# Mutating a minibinder against an alphaproteobacterial thioesterase domain-containing protein

Target sequence (possibly one domain of the protein): MRRGEVCLSAPLRPETSQQQGFGHAALAFGLGDSAAGYAALTVMPEGREVVTSEMKIHLLAPARGLRLIARGRVVKPGRRLVIVSADVFAEEDGAETHIALLTGTMVPV

Starting minibinder, 66 residues: SKRYNLIVFAEGRVFEFEVPDEQFEELLSSPAFYKGFNRARELKAPRAIVRFYPDGSITVRPRREN

Computed backbone of the complex, before any changes:
Amino acid sequence: MRRGEVCLSAPLRPETSQQQGFGHAALAFGLGDSAAGYAALTVMPEGREVVTSEMKIHLLAPARGLRLIARGRVVKPGRRLVIVSADVFAEEDGAETHIALLTGTMVPV
Amino acid sequence: SKRYNLIVFAEGRVFEFEVPDEQFEELLSSPAFYKGFNRARELKAPRAIVRFYPDGSITVRPRREN
């Protein structure tokens, strides 16, 4: 895993009717945003923190599977702004489906 | 209570996050989630366990090999 790249893996919750009302979009956004923010931290000086200035999600497919995998990366490590992206996948038995694409901006604080 | 387990791969290292199930969604992208990651990175161990508690506290420890 190169500097500026972070992978986050989390189990997809059981398919209860109320849990499904949560929707894959909110979880995909949270995991993707976290992976991208962590990636930004790895290219910054030690001791820095970041906040998300903006993050856009493109929902590509429904989530189906056992876990979500979010792969975050730094696109541009600017001095005042770090441009990031993340790809989120639903995974089952080694098969991955691309369910979301995130692009955004992290601000060092 | 139940815990939600996540795996983070970064910098050639593995971080095992243990999150209270009821707090999982609100913890994502939160300042605490970033703080846990940074504290775990400071250990400079190939594997670490990061546990988040309902009161907002965090414990971090290296995971033993074998």
């Amino acid at each position: 895993m190169r500097r500026g790249e972070v992978c986050l893996s989390a189990p997809l919750r059981p398919e209860t009717s109320q849990q499904q009302g949560f929707g894959h979009a909110a979880l995909a956004f949270g995991l993707g945003d976290s992976a991208a923010g962590y990636a930004a931290l790895t290219v910054m000086p030690e001791g820095r923190e970041v906040v998300t200035s903006e993050m856009k999600i493109h929902l590509l497919a429904p989530a189906r599977g056992l876990r979500l995998i979010a792969r975050g990366r730094v696109v541009k490590p600017g001095r005042r702004l770090v441009i990031v992206s993340a790809d989120v996948f639903a995974e089952e038995d080694g098969a991955e489906t691309h369910i979301a694409l995130l692009t955004g901006t992290m601000v060092p604080v | 209570s139940k815990r939600y387990n996540l795996i983070v791969f970064a910098e050639g290292r593995v971080f095992e996050f243990e999150v209270p199930d009821e707090q999982f969604e609100e913890l994502l992208s939160s300042p605490a989630f970033y703080k846990g990651f940074n504290r775990a990175r400071e250990l400079k161990a190939p594997r670490a366990i990061v546990r988040f508690y309902p009161d907002g506290s965090i414990t971090v420890r290296p995971r033993r090999e074998n």

The site combines a target strand (Val6 to Pro11), a helical surface (Leu27 to Thr42) and neighboring loops. The binder's first strand pairs with that strand through backbone hydrogen bonds, while its two helices lie against the helical surface, with Phe33, Tyr34 and Phe37 gathered around target Tyr38.

All structures and outcomes here come from computation, not experiment. Each trial mutates the best design so far, called the reference. Residues belong to the binder unless marked as the target's.

## Trial 1: E11W and N38D

A bulky ring and a new acid, E11W with N38D: probably a much worse binder. Loop residue Glu11 rests on target Thr42, while Asn38 in helix 2 grazes target Leu41, Arg48 and Glu49. The variant cannot be placed reliably, so crowding by tryptophan or repulsion from target Glu49 are only guesses.

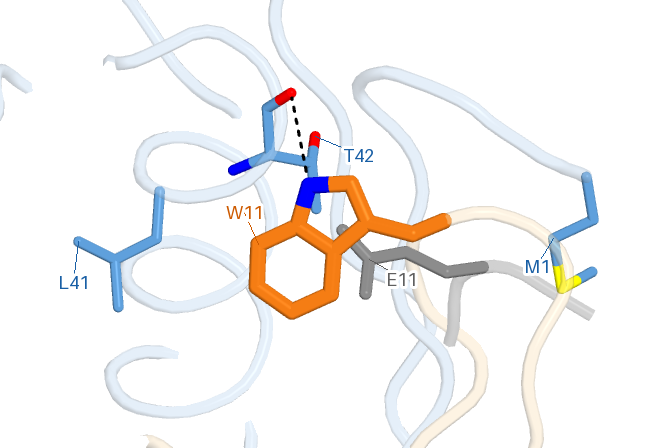
E11W near target Met1, Leu41 and Thr42, with the old side chain gray, the new one orange and target residues blue. Throughout, dashed lines are the polar contacts of just the one model drawn; some don't hold up in repeat predictions, and the text doesn't count them.

## Trial 2: F24N and F37M

In the F24N/F37M variant, predicted recognition of the target is poorer. Phe24 in helix 1 packs against target Leu27, a contact the small, polar asparagine loses. Met37 keeps the phenylalanine's partners, target Tyr38 and Leu41, and adds a backbone hydrogen bond to the former. Lost hydrophobic coverage plausibly outweighs that gain, though either mutation could be responsible.

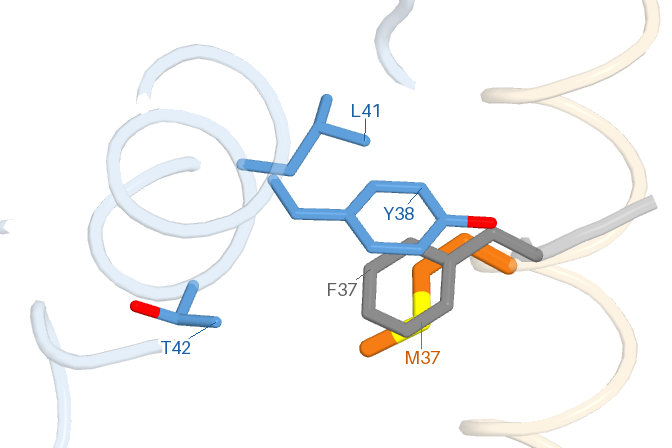
F37M beside target Tyr38, Leu41 and Thr42.

## Trial 3: F37M and R41Y

F37M with R41Y is likely, relative to the reference, very detrimental to binding. Arg41 in helix 2 only brushes target Leu41 and Thr42, and the variant has no trustworthy pose. Since Met37 allowed docking in trial 2, suspicion falls on the rigid tyrosine or the combination.

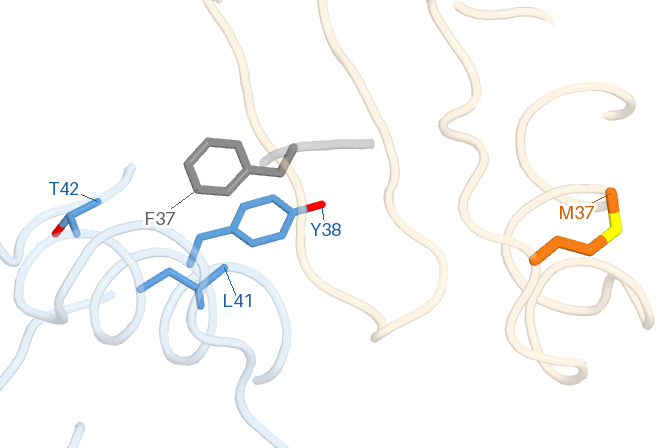
F37M near target Tyr38, Leu41 and Thr42, with the variant overlaid on the earlier pose.

## Trial 4: I7M and L28Q

Two flexible side chains, I7M and L28Q: probably a neutral change. Position 7 in the first strand hydrogen-bonds to target Ser9 through its backbone, which methionine does equally well. Gln28 in helix 1 sits on target Gly30 as leucine does. With these contacts preserved, the starting design remains the reference.

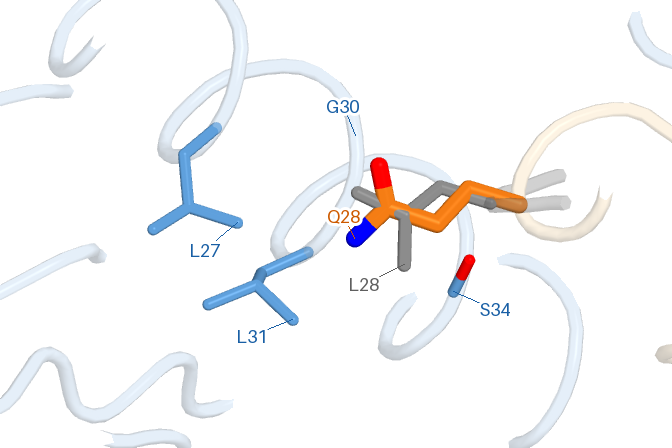
L28Q beside target Leu27, Gly30, Leu31 and Ser34.

## Trial 5: L28R and S29H

In the L28R/S29H variant, modelled recognition is much poorer. Arg28 trades packing on target Gly30 for a salt bridge with target Asp33, but His29 loses the serine's hydrogen bonds to target Asp33 and Ser34. The binder shifts, and Tyr4 lets go of target Pro11 and Arg13. The salt bridge apparently cannot make up for the disturbed fit.

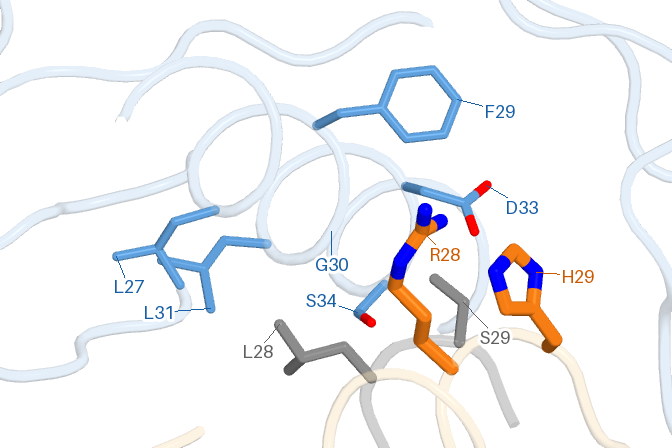
L28R and S29H near target Leu27, Gly30, Asp33 and Ser34.

## Trial 6: N5S and F9K

N5S with F9K is expected to benefit binding relative to the reference. Both lie in the first strand. Ser5, like asparagine, only skims target Ala10 and Pro11. Lys9 gives up the ring's packing on target Cys7 but keeps the backbone hydrogen bond, suggesting that strand pairing is what counts here. Phe37 also picks up target Thr42, though the contacts do not clearly explain the gain. Both mutations carry forward.

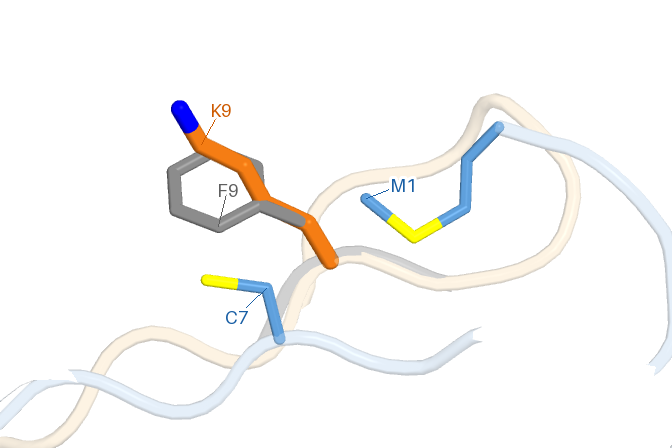
F9K beside target Met1 and Cys7.

## Trial 7: Y34Q and F37E

Polar replacements in helix 2, Y34Q and F37E: probably a far worse binder. Tyr34 covers target Gly37, Tyr38, Leu41 and Val50, and Phe37 covers target Tyr38, Leu41 and Thr42. Without the rings, no dependable pose emerges. An amide and an acid presumably make poor partners for this largely nonpolar patch.

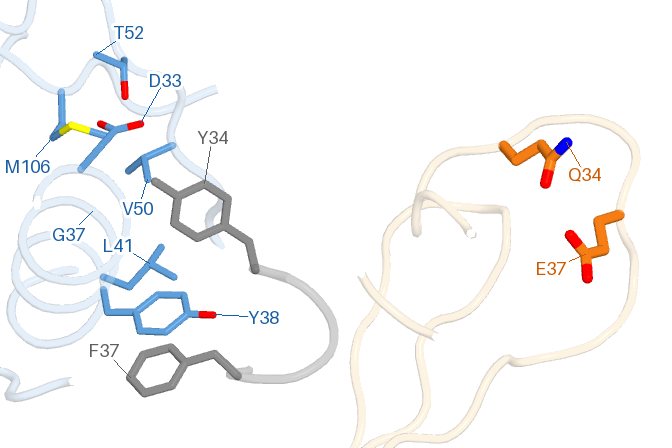
Y34Q and F37E near target Gly37, Tyr38, Leu41 and Val50, with the variant overlaid on the earlier pose.

## Trial 8: E25I and N38Q

In the E25I/N38Q variant, predicted recognition is better. In helix 1, Glu25 contacts target Phe22, whereas Ile25 settles on target Leu27, a natural hydrophobic partner. Gln38, one methylene longer than asparagine, turns glancing contacts into packing on target Leu41 and a hydrogen bond to the backbone of target Arg48. Either could drive the gain, and both join the reference.

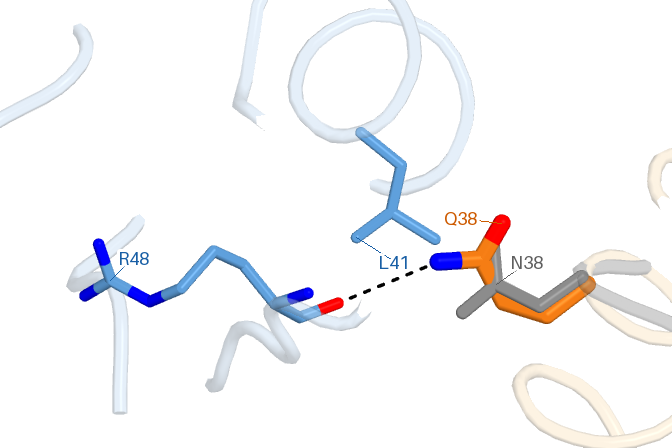
N38Q beside target Leu41 and Arg48.

## Trial 9: R3F and D21E

R3F with D21E is likely beneficial for binding compared with the reference. Arg3 in the first strand lightly touches target Arg13, while Phe3 makes no lasting contact. In the loop, Glu21 loses the aspartate's salt bridge to that arginine. However, Tyr4 now hydrogen-bonds to it, and Phe33 reaches target Leu8. Removing a positive charge near target Arg13 may help, but the benefit looks indirect. Both mutations are kept.

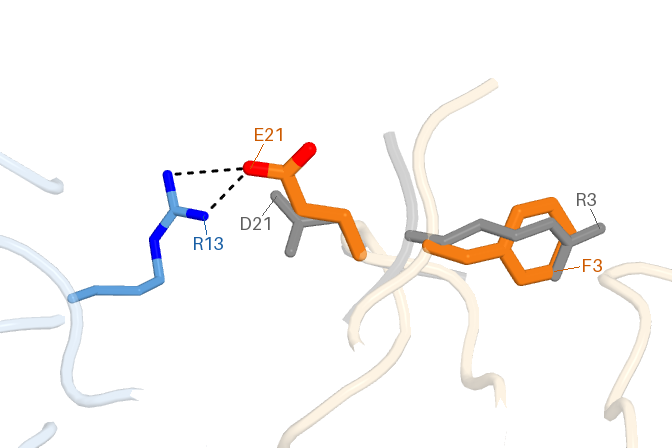
D21E and R3F around target Arg13.

## Trial 10: A10S and L28F

An added hydroxyl and a larger hydrophobe, A10S and L28F: probably a much weaker binder. Ser10 loosens the alanine's packing on target Val6. Phe28 adds target Leu27 to the leucine's current partners, target Gly30 and Leu31. Meanwhile Leu6 leaves target Ala10 and Phe33 leaves target Leu8, so the local gain may come at the expense of seating along the strand.

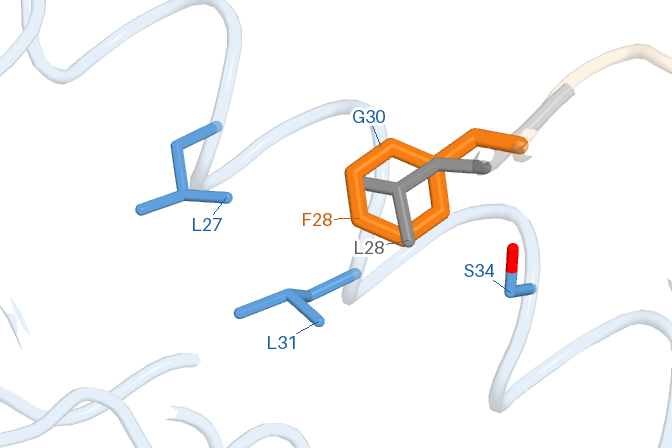
L28F beside target Leu27, Gly30, Leu31 and Ser34.

## Trial 11: Y4L and F33W

In the Y4L/F33W variant, computed recognition is essentially intact. Leu4 still packs on target Arg13 but loses the hydrogen bond to it and the contact with target Pro11. Trp33 stays on target Ser34 and Tyr38 and gains hydrogen bonding to both, while releasing target Leu8. Gains and losses may cancel, and the reference stands.

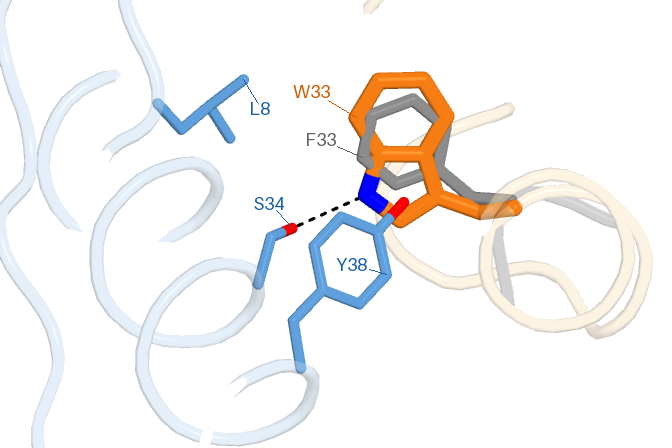
F33W beside target Leu8, Ser34 and Tyr38.

## Trial 12: L28F and R41T

L28F with R41T is predicted to be strongly detrimental to binding. Phe28 again adds target Leu27 while Phe33 loses target Leu8. Arg41 lies against target Thr42 in the reference, and threonine seems too short to keep that contact. Either mutation could account for the drop.

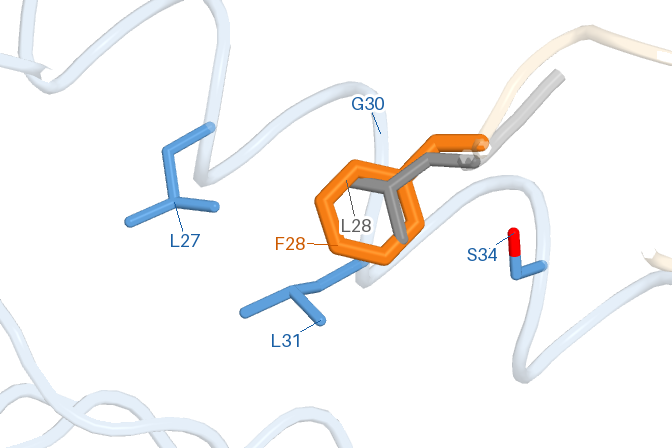
L28F near target Leu27, Gly30, Leu31 and Ser34.

## Trial 13: V8H and L28Q

Two hydrophobes turned polar, V8H and L28Q: probably a far poorer binder. No convincing pose is found. Val8 packs on target Leu8 and Tyr38, where strand meets helix, and a larger polar ring may not fit there. Gln28 was tolerated in trial 4, albeit in an earlier reference, making histidine the likelier cause.

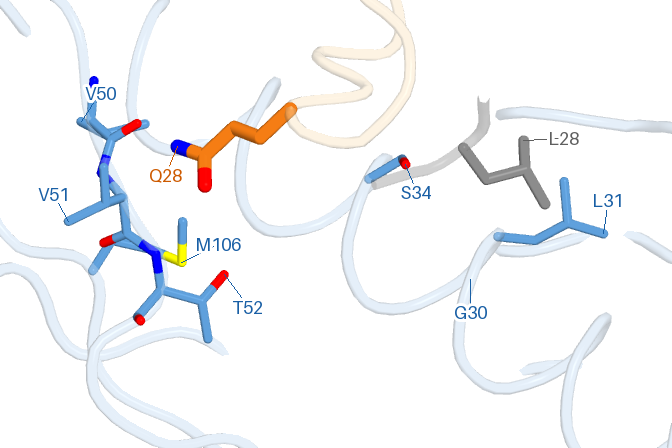
L28Q near target Gly30, Leu31, Ser34 and Val50, with the variant overlaid on the earlier pose.

## Trial 14: L6N and K44W

In the L6N/K44W variant, predicted recognition is far poorer. Leu6 spans target Leu8 and Ala10, but asparagine keeps only the alanine. Loop residue Lys44 forms a salt bridge with target Glu46, which uncharged tryptophan merely grazes. Phe33 and Arg41 also lose target Leu8 and Thr42, respectively, suggesting a broader loosening.

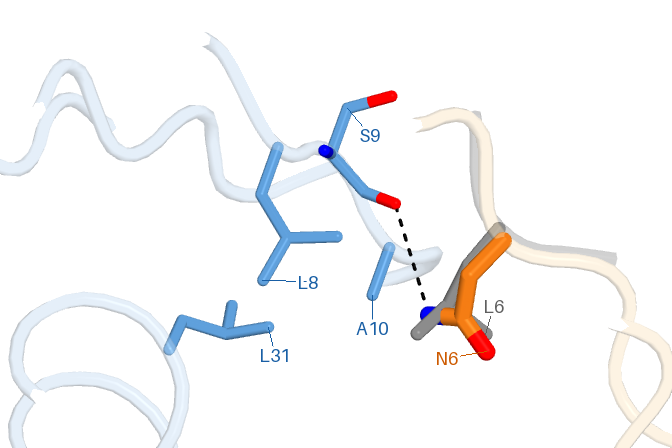
L6N beside target Leu8, Ser9, Ala10 and Leu31.

## Trial 15: Y4F and V8L

Y4F with V8L is likely, against the reference, very harmful to binding. Phe4 keeps the tyrosine's packing but has no hydroxyl to hydrogen-bond with target Arg13. Leu8 adds target Val6 to the valine's partners, yet Ile25, Leu28 and Phe33 lose target Leu27, Leu31 and Leu8, respectively. Trial 11 lost the same hydrogen bond without a net penalty, so the larger residue at position 8 may be wedging the surfaces apart.

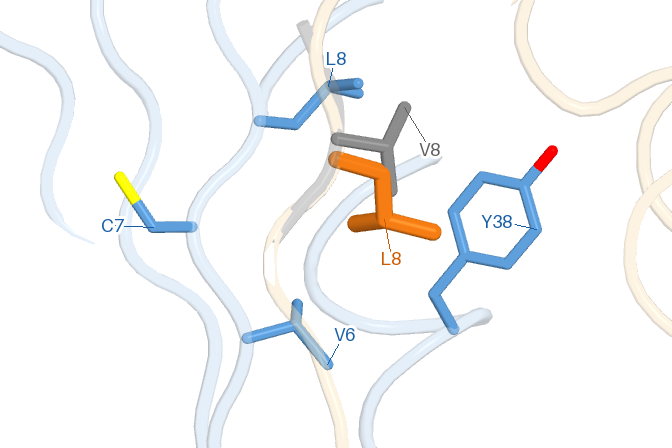
V8L beside target Val6, Cys7, Leu8 and Tyr38.

## Trial 16: Y4I and L28F

One ring removed and another added, Y4I and L28F: probably a worse binder. Ile4 holds target Pro11 but loses target Arg13 entirely. Phe28 once more reaches target Leu27 as Phe33 slips off target Leu8. This recurrence hints that the ring alters how the helices sit, although L28F is never tested alone.

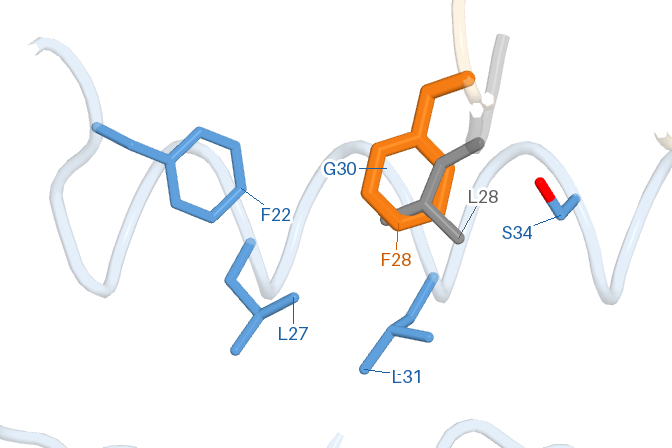
L28F among target Phe22, Leu27, Gly30, Leu31 and Ser34.

## Trial 17: L6T and F33L

In the L6T/F33L variant, modelled recognition is much poorer. Thr6 retains target Ala10 but not Leu8. Leu33 retains packing on target Tyr38 but loses the backbone hydrogen bond to it, along with target Leu8 and Ser34. Ala10, Ile25 and Arg41 shed contacts too. Shrinking both side chains probably leaves the area around target Leu8 underfilled.

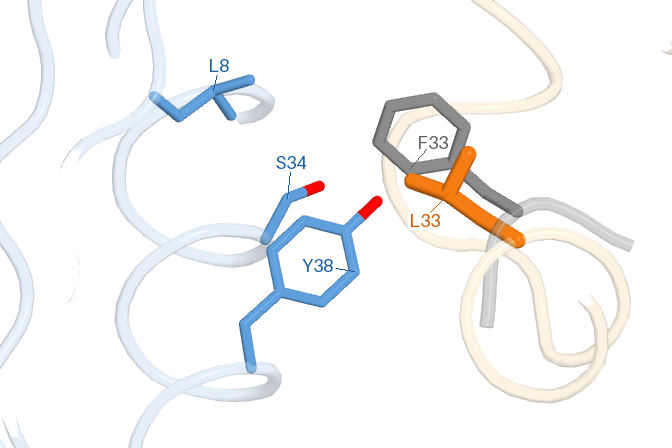
F33L beside target Leu8, Ser34 and Tyr38.

## Trial 18: R41I and K44Y

R41I with K44Y is expected to hurt binding greatly. Neither new residue holds a stable target contact, so the packing on target Thr42 and the salt bridge to target Glu46 both disappear. Phe33 also loses target Leu8. This edge of the site seems better served by long, positively charged side chains.

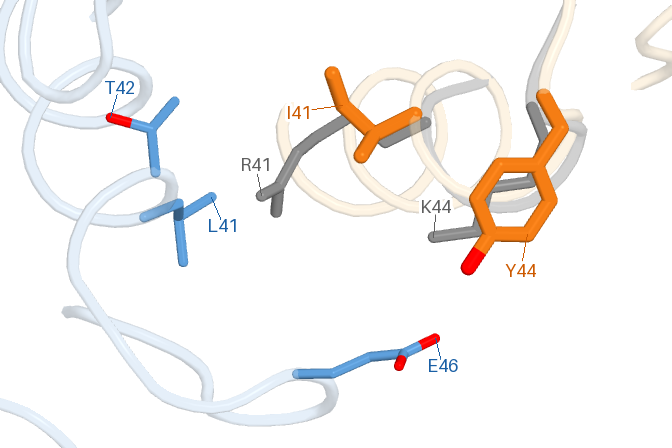
R41I and K44Y near target Leu41, Thr42 and Glu46.

## Trial 19: E21S and L28Y

A shorter loop residue and a bulkier helix residue, E21S and L28Y: probably a much worse binder. Ser21 gives up a faint contact with target Arg13, and Tyr28 keeps target Gly30 but loses target Leu31. Tyr4 loses its hydrogen bond to target Arg13, Ile25 leaves target Leu27, and Phe33 leaves target Leu8. The ring may again unsettle the helices, though the serine could contribute.

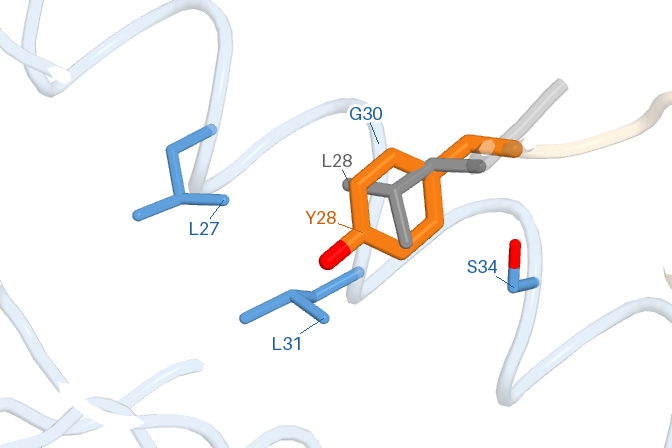
L28Y beside target Leu27, Gly30, Leu31 and Ser34.

## The resulting design

The best design comes from trial 9 and carries R3F, N5S, F9K, D21E, E25I and N38Q. It is predicted to bind far better than the starting design, with a confidently modelled interface.

Final sequence: SKFYSLIVKAEGRVFEFEVPEEQFIELLSSPAFYKGFQRARELKAPRAIVRFYPDGSITVRPRREN

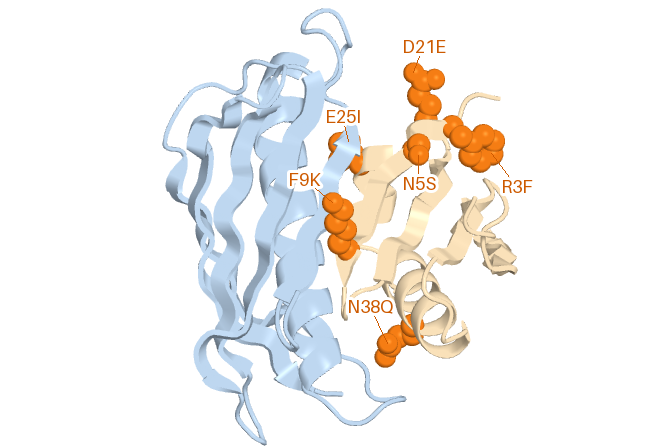
The final complex, with the target pale blue, the binder pale orange and side chains differing from the start as orange spheres.

## What this target wants

Because mutations came in pairs, single-position preferences are inferences. The predictions favor a strand that pairs with target Ser9 and Cys7 through the backbone at positions 7 and 9, where side chains can vary. Its packing residues look more demanding: leucine at 6, compact valine at 8 and alanine at 10. Tyr4 suits target Pro11 and Arg13, though leucine is tolerated alongside Trp33.

On the helical surface, the predictions favor aromatics at 33, 34 and 37 around target Tyr38, with Phe17 alongside. Hydrophobic Phe24 and Ile25 cover target Leu27, and a medium-sized residue such as leucine fits at 28. At the rim, they favor Gln38 reaching the backbone of target Arg48, Arg41 on target Thr42, and Lys44 paired with target Glu46.

The models argue against enlarging position 8, putting rings at 28, shrinking 6 or 33, making the aromatic cluster polar, and replacing the basic residues at 41 and 44. They also disfavor gaining a local contact at the cost of the fit across both strand and helix.